An exposed phenylalanine, set on a helix beside an arginine and a leucine, marks the binding site on ferrous iron transport protein A from a Rhodospirillaceae bacterium. The binder is a nanobody, and both chains are numbered sequentially. All structures and effects on binding described here are computed, not measured.

Target sequence: MSSPHPLGQPTLAQCSAGQLVTIVAFESRNLPLRRLAEFGLRPGVAVEVRQQHQSNGVVLAYGEERIALTHEAASGIRVRTGAPAL

Starting nanobody: QVQLVESGGGSVQAGGSLRLSCAASGYTVSDYSMAWFRQAPGKGDERVAVISKSDGSTNYADSVKGRFTISQDNAKNTVYLQMNSLKPEDTALYYCASIEILGDVIRLKNWGQGTQVTVSS

The two are predicted to dock like this:
């Protein structure tokens, strides 16, 4: 179960379908960070969040990429709403 | 140029069956893990079924287990989704994708434009 008290920034697992968010940090050790960075998913990147059924997690879209994450994986990614600051 | 083209969608009454096809060109489906996803209006994308290239194992969303079957025909370079006991909540645009499985992360490499399935009650 995720923390009941968000620390000022939500996780991807807390976002709604269609929401545009910017990646802030990867906080789960279960994420393949090197491979995610190779696919252009790193802090500062804006993504569209797609909400899935709880058992299927989250689908992200950005550029020409789509990445599906389990709920647990999505809970380990901090985001902020909106596009990145220039 | 890689292309995935879905077919077999349509309208059917609840309890009915449909078989979707995903014909690939520009690469060989057996060289990749393949998946079906669905997208309903007002909902996000849902992963429906996966067939792994490594051992041919299959995995299904809980909402479709026991009703849907993913398979492939390497001679026809085609992936199938057999959908039985259809329900109105299965109404969606169904698309197939070649994927890379990275533990709890799935990267979609190529995907088709999809075929519409509409299930009326």
């Amino acid at each position: 179960m995720s923390s009941p008290h968000p620390l000022g920034q939500p996780t991807l697992a807390q976002c709604s379908a269609g929401q545009l968010v910017t990646i802030v940090a990867f906080e789960s050790r279960n994420l393949p960070l090197r491979r995610l960075a190779e696919f252009g998913l790193r802090p500062g990147v804006a993504v569209e969040v797609r909400q899935q059924h709880q058992s299927n997690g989250v689908v992200l879209a950005y550029g020409e990429e789509r990445i599906a994450l389990t709920h647990e994986a999505a809970s380990g990614i901090r985001v902020r709403t909106g596009a990145p600051a220039l | 140029q890689v292309q995935l083209v879905e077919s077999g969608g349509g309208s059917v009454q609840a309890g009915g069956s449909l078989r979707l096809s995903c014909a690939a060109s520009g690469y060989t489906v057996s060289d990749y893990s393949m998946a079906w996803f669905r997208q309903a209006p007002g909902k996000g994308d849902e992963r429906v079924a996966v067939i792994s290239k490594s051992d041919g194992s299959t995995n299904y969303a809980d909402s479709v287990k026991g009703r849907f079957t993913i398979s492939q025909d390497n001679a026809k370079n085609t992936v199938y989704l057999q959908m039985n006991s259809l329900k109105p909540e299965d109404t969606a645009l169904y698309y197939c994708a070649s994927i890379e499985i990275l533990g709890d992360v799935i990267r979609l490499k190529n995907w088709g434009q999809g075929t519409q399935v509409t299930v009326s009650s």

The nanobody's CDR3 loop runs along a target strand, its Asp104, Ile106 and Leu108 forming backbone hydrogen bonds with the target's Thr70, Ala68 and Arg66. Binder Leu102 and Arg107 rest on the target's phenylalanine, Phe39. This design is the first lead.

## Design 1: positions 105 and 106

Mutating valine 105 to histidine and isoleucine 106 to arginine severely compromises predicted affinity. Binder Val105 normally sits among target Pro32, Leu36 and Leu69, a hydrophobic patch that may reject histidine. No reliable complex emerges, however, and the two effects cannot be separated.

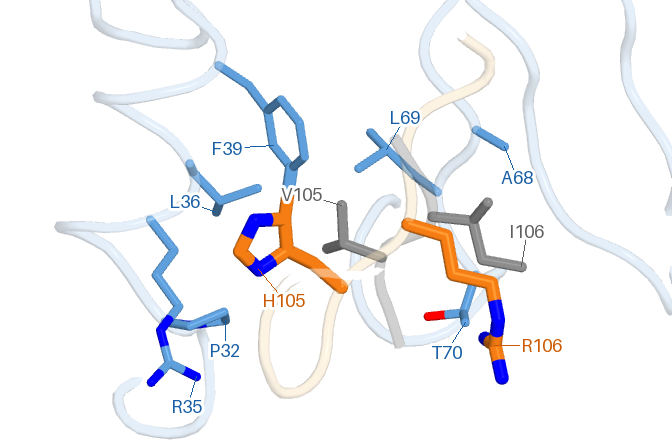
Valine 105 to histidine and isoleucine 106 to arginine (old side chains gray, new orange), near target Pro32, Leu36, Ala68 and Leu69 (blue). In every panel, a dashed line is a polar contact in that particular model; some don't hold up in repeat predictions, and the text doesn't count them.

## Design 2: position 107

With arginine 107 changed to lysine, the binder's hold is expected to loosen sharply. The arginine lies against target Phe39 and forms a salt bridge with Glu65. Lysine keeps the charge yet yields no dependable binding mode, suggesting that arginine's broad, flat end matters more.

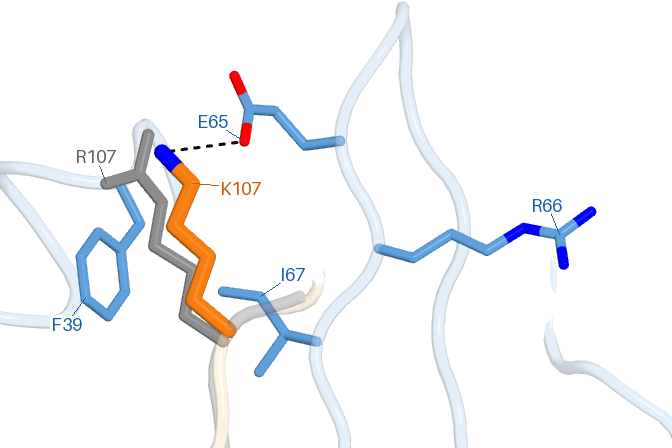
Arginine 107 to lysine, near target Phe39 and Glu65.

## Design 3: positions 100 and 102

The computed outcome of glutamate 100 to glutamine with leucine 102 to alanine is a large loss. In the current lead, the glutamate pairs with target Arg35 while the leucine covers Arg35 and Phe39. Removing both charge and bulk may explain why the binder can no longer be placed with confidence.

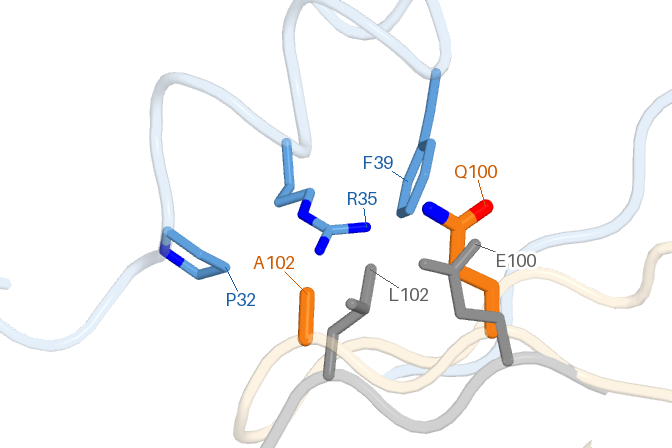
Glutamate 100 to glutamine and leucine 102 to alanine, near target Arg35 and Phe39.

## Design 4: position 104

The aspartate 104 to leucine mutation leaves predicted affinity about the same. Leucine keeps the backbone bond to target Thr70, removes a like charge near Glu72, and adds contact with Asn30, Glu72 and Ala73. These apparently count for little, and the mutation is not kept.

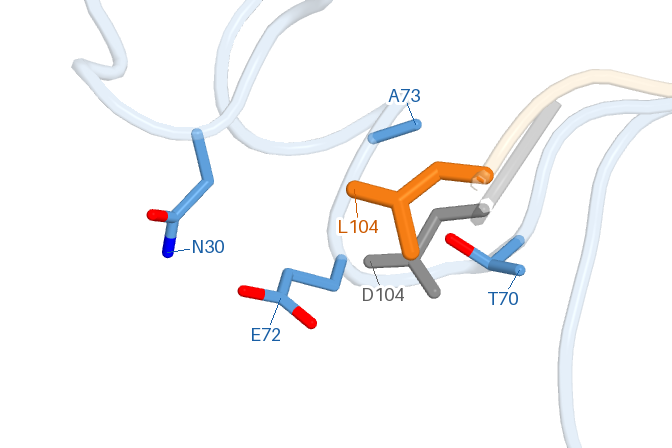
Aspartate 104 to leucine, near target Asn30, Thr70, Glu72 and Ala73.

## Design 5: position 109

With lysine 109 changed to leucine, the modelled hold tightens. Neither side chain touches the target steadily, so direct contacts do not explain the gain. Binder Asp45 and Glu46 newly engage target Gln52, perhaps through a small shift of the framework. This design becomes the current lead.

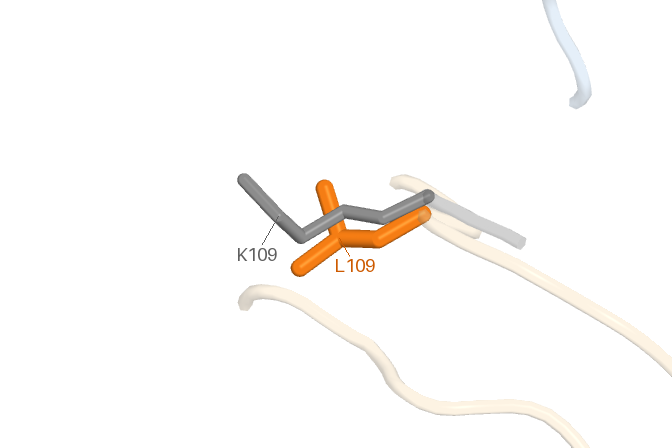
Lysine 109 to leucine, with no target residue near enough to show.

## Design 6: positions 104 and 105

The predicted result of aspartate 104 to glycine with valine 105 to phenylalanine is a heavy loss, with no trustworthy bound structure. The ring may be too large for valine's niche between target Pro32, Leu36 and Leu69, although glycine's share is not isolated.

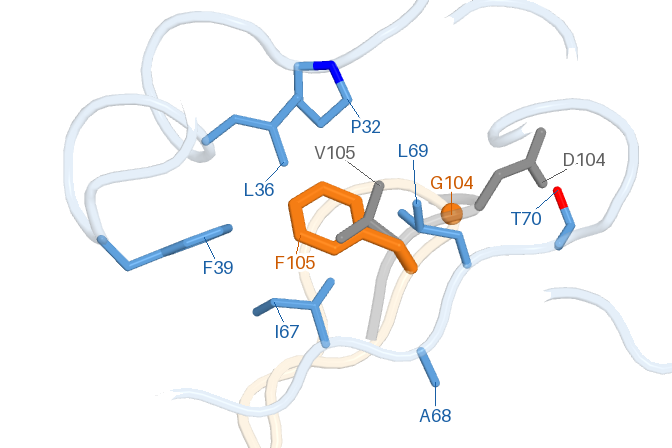
Aspartate 104 to glycine and valine 105 to phenylalanine, near target Pro32, Leu36, Leu69 and Thr70.

## Design 7: position 105

The valine 105 to leucine mutation compromises computed affinity. Leucine retains valine's partners and also reaches target Ile67, but binder Asp45 loses its backbone bond to target Gln52. The extra bulk plausibly nudges the binder out of position.

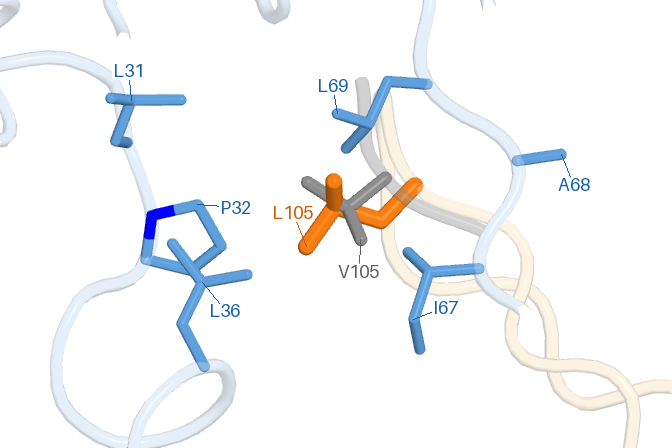
Valine 105 to leucine, near target Pro32, Leu36, Ile67 and Leu69.

## Design 8: position 106

Changing isoleucine 106 to tryptophan is expected to loosen the hold. The backbone bond to target Ala68 survives, but packing against that residue disappears, and the framework trades contacts with target Gln52 for ones with Asn56. The bulky indole seems unable to settle on this surface.

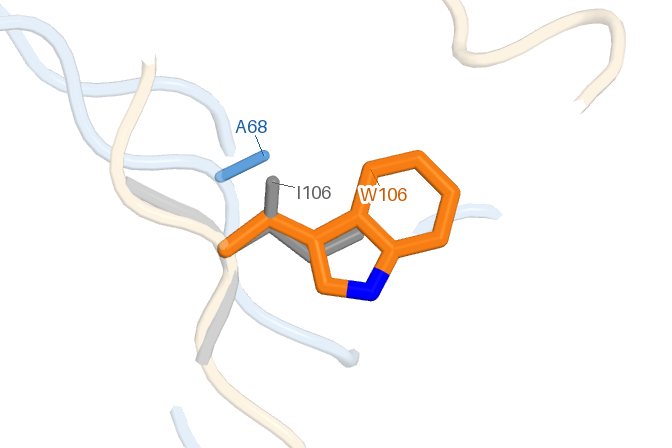
Isoleucine 106 to tryptophan, beside target Ala68.

## Design 9: positions 104 and 108

The modelled outcome of aspartate 104 to serine with leucine 108 to phenylalanine is a loss. Both backbone bonds persist, and the phenylalanine reaches target Ile67. However, serine gives up packing against target Thr70, and the framework lets go of target Gln52. Either mutation could be responsible.

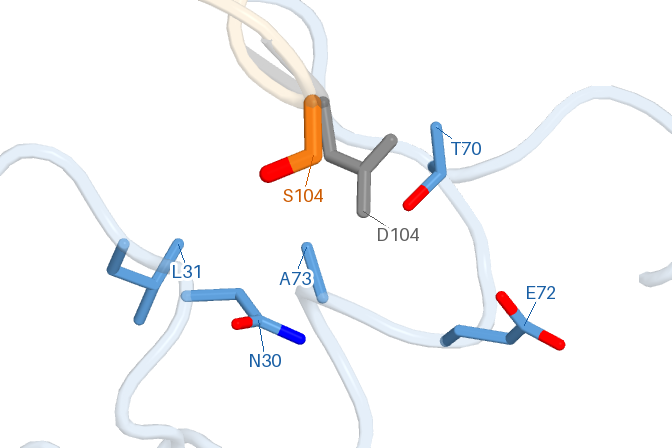
Aspartate 104 to serine, near target Thr70 and Glu72.

## Design 10: position 107

The arginine 107 to aspartate mutation greatly reduces predicted affinity and leaves the binder's placement uncertain. Aspartate is probably too short to cover target Phe39 and Ile67 as arginine does, and it would face Glu65 with a like charge.

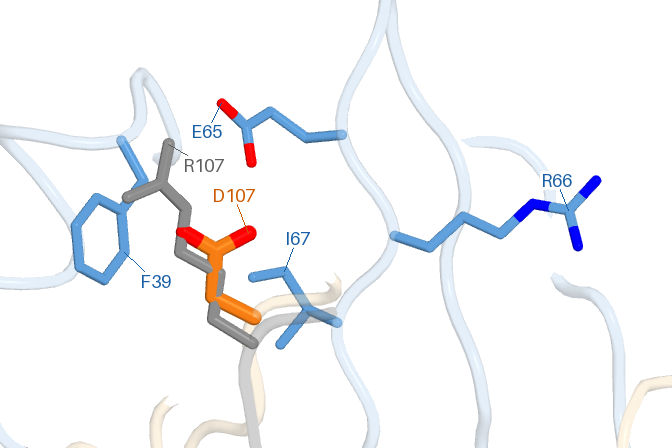
Arginine 107 to aspartate, laid onto the earlier design's pose near target Phe39, Glu65 and Ile67.

## Design 11: position 102

With leucine 102 changed to valine, the computed hold weakens drastically. Valine still meets target Arg35 and picks up Pro32, but no longer reaches Phe39. Hydrophobic character alone seems insufficient here without leucine's length and shape.

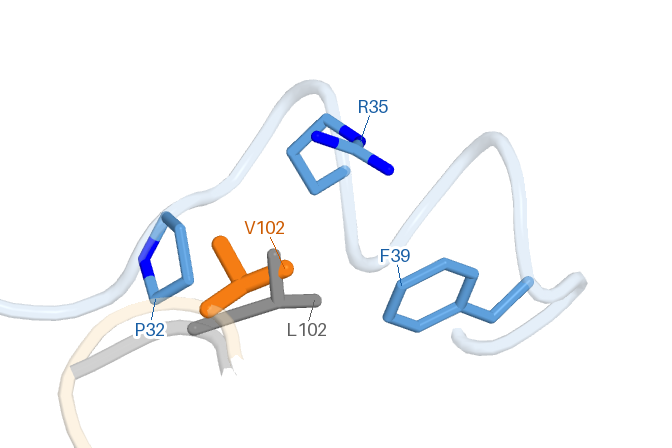
Leucine 102 to valine, near target Pro32, Arg35 and Phe39.

## Design 12: position 107

The expected outcome of arginine 107 to valine is a large loss, and no convincing complex forms. Valine cannot pair with target Glu65, and presumably lacks the reach to compensate by covering Phe39 and Ile67.

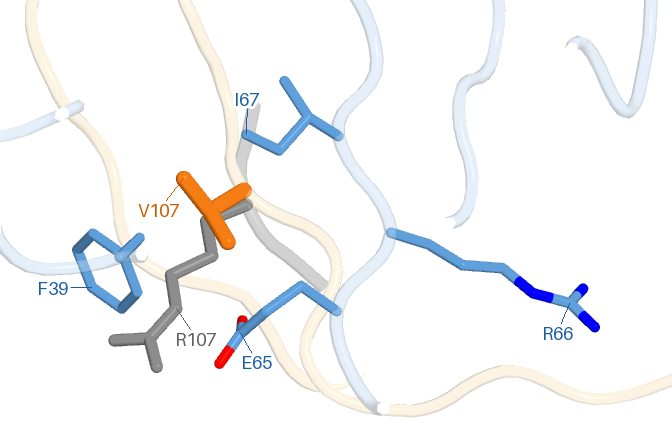
Arginine 107 to valine, near target Phe39, Glu65 and Ile67.

## Design 13: position 105

The valine 105 to threonine mutation severely compromises modelled affinity, leaving no well-defined binding mode. Because the two residues are nearly the same shape, the likely cost is burying a hydroxyl among the target's nonpolar Pro32, Leu36 and Leu69.

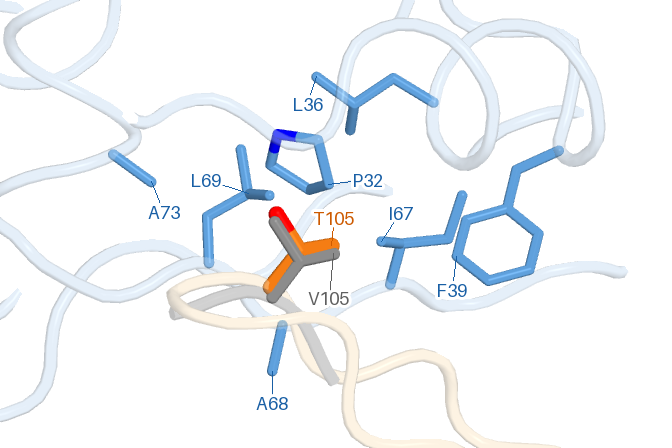
Valine 105 to threonine, near target Pro32, Leu36 and Leu69.

## Design 14: position 100

Changing glutamate 100 to tyrosine is predicted to loosen the hold greatly. Tyrosine leans on target Phe39 but forfeits the salt bridge to Arg35, which suggests that the charge pair is worth much more than the added aromatic contact.

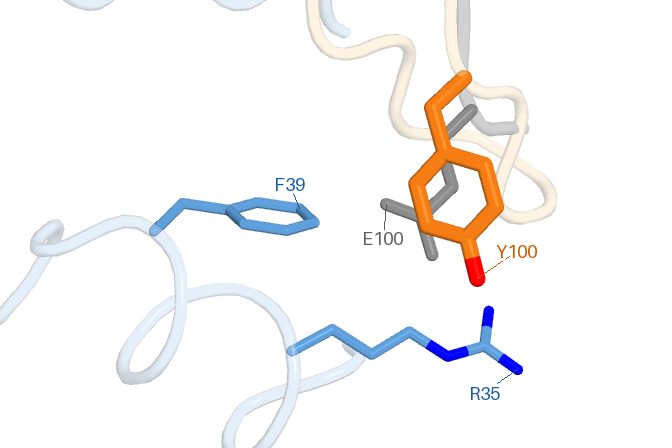
Glutamate 100 to tyrosine, near target Arg35 and Phe39.

## Design 15: positions 104 and 107

The computed outcome of aspartate 104 to glycine with arginine 107 to phenylalanine is an improvement. The salt bridge to target Glu65 goes, but the ring keeps contact with Phe39 and Ile67 and extends to Pro32, Arg35 and Leu36. Its neighbours adjust: binder Leu102 shifts from target Phe39 to Pro32, and binder Val105 from target Leu36 to Ile67.

Glycine preserves the backbone bond to target Thr70 while removing the charge near Glu72. Fuller hydrophobic packing is a plausible explanation, though neither mutation is tested alone. Both pass into the current lead.

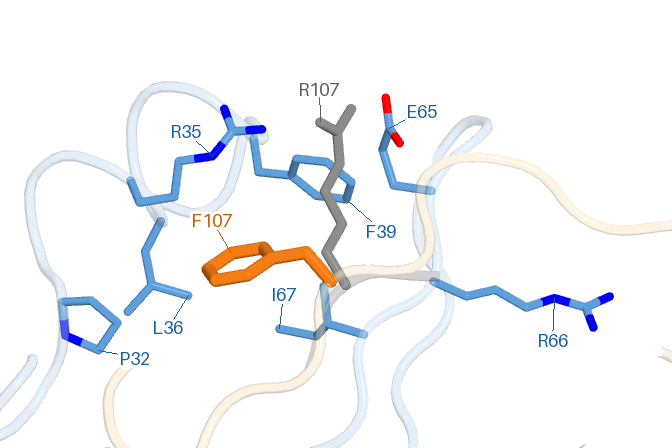
Arginine 107 to phenylalanine, among target Pro32, Arg35, Leu36, Phe39 and Ile67.

## Design 16: positions 107 and 109

Mutating phenylalanine 107 to proline and leucine 109 to arginine lowers predicted affinity. Of the ring's partners, proline retains only target Phe39. Binder Arg109 forms a salt bridge with target Glu65, but this apparently cannot repay the lost packing.

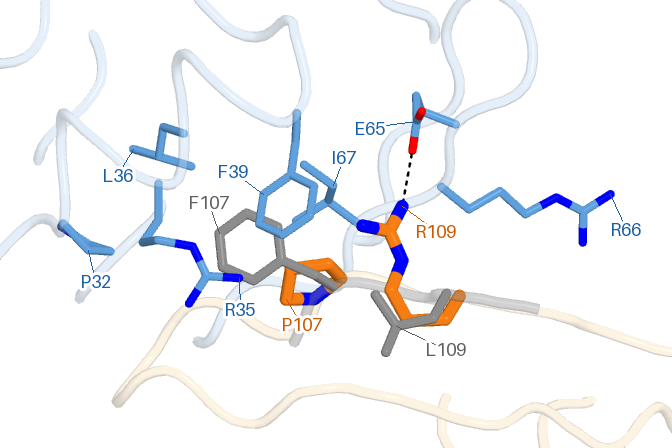
Phenylalanine 107 to proline and leucine 109 to arginine, near target Phe39, Glu65 and Ile67.

## Design 17: position 109

With leucine 109 changed to valine, the modelled hold loosens. In the current lead the leucine now lies against target Phe39, which the shorter valine only grazes. Reach probably matters more than the contacts gained elsewhere, at target Ala68 and Glu64.

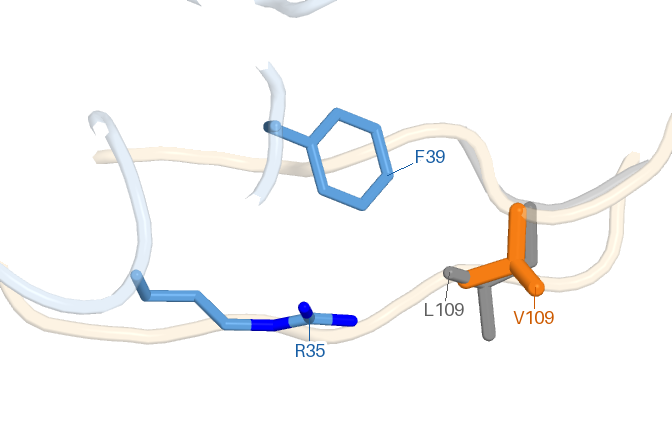
Leucine 109 to valine, near target Arg35 and Phe39.

## Design 18: position 106

The predicted outcome of isoleucine 106 to phenylalanine is an improvement. The residue keeps its backbone bond to target Ala68 and now lies across Ala68 and Thr70, suggesting that a single ring fits where tryptophan does not. Binder Arg47 also gains a hydrogen bond to target Asn56 as binder Glu46 loses one. This design becomes the current lead.

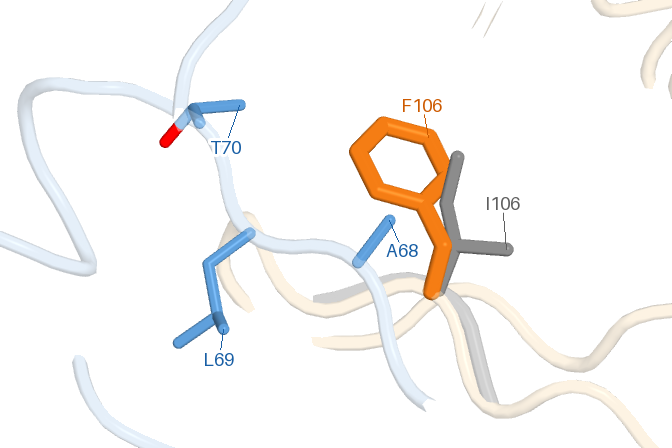
Isoleucine 106 to phenylalanine, near target Ala68 and Thr70.

## Design 19: position 105

The valine 105 to methionine mutation compromises expected affinity. Methionine adds target Leu36 to valine's contacts with Pro32, Ile67 and Leu69, so the contacts alone do not explain the loss. As with leucine, a longer side chain may crowd the site.

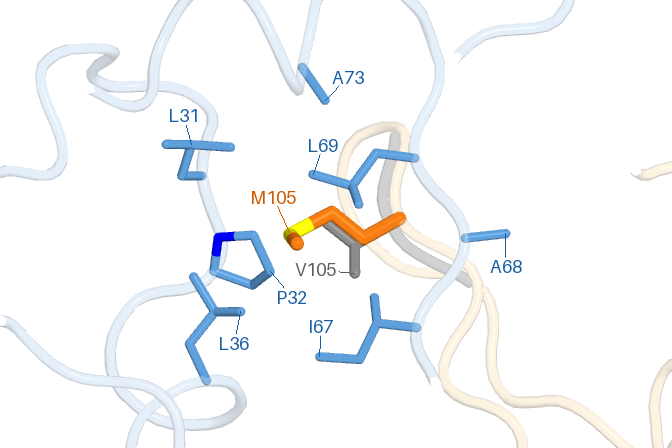
Valine 105 to methionine, near target Pro32, Leu36, Ile67 and Leu69.

## The resulting interface

Design 18 is the best overall, with a confidently modelled interface and far better predicted binding than the start. It carries aspartate 104 to glycine, isoleucine 106 to phenylalanine, arginine 107 to phenylalanine and lysine 109 to leucine.

Final nanobody: QVQLVESGGGSVQAGGSLRLSCAASGYTVSDYSMAWFRQAPGKGDERVAVISKSDGSTNYADSVKGRFTISQDNAKNTVYLQMNSLKPEDTALYYCASIEILGGVFFLLNWGQGTQVTVSS

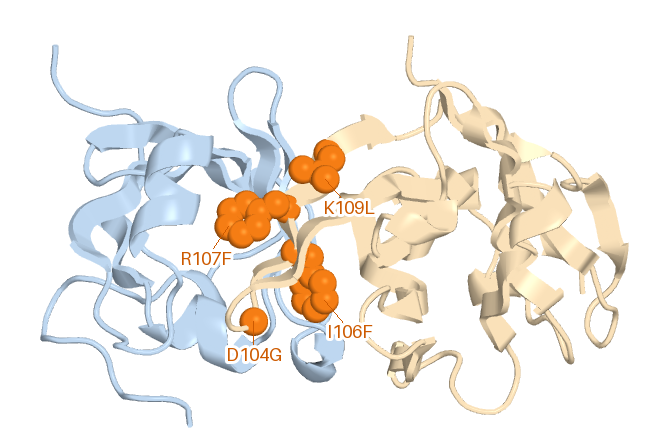
The final complex, with the target pale blue, the binder pale orange and the mutated side chains as orange spheres.

The predictions favor a CDR3 that pairs its backbone with target Arg66, Ala68 and Thr70 while covering the hydrophobic surface between that strand and the Phe39 helix. On the binder, this means phenylalanine at 107 spanning helix and strand, valine at 105 beside it, and phenylalanine at 106 over the strand. Leucine is preferred to valine at 102 and 109, and glutamate at 100 supplies the partner for target Arg35. Binder position 104 appears more tolerant, contributing chiefly through its backbone. Framework residues Asp45, Tyr95 and Trp111 surround target Arg66, although their importance is untested.

The predictions disfavor polar or larger side chains at binder position 105, tryptophan at 106, lysine or short side chains at 107, and loss of the negative charge at 100. Throughout, they appear to reward a side chain of fitting size and shape over one that merely touches more of the target.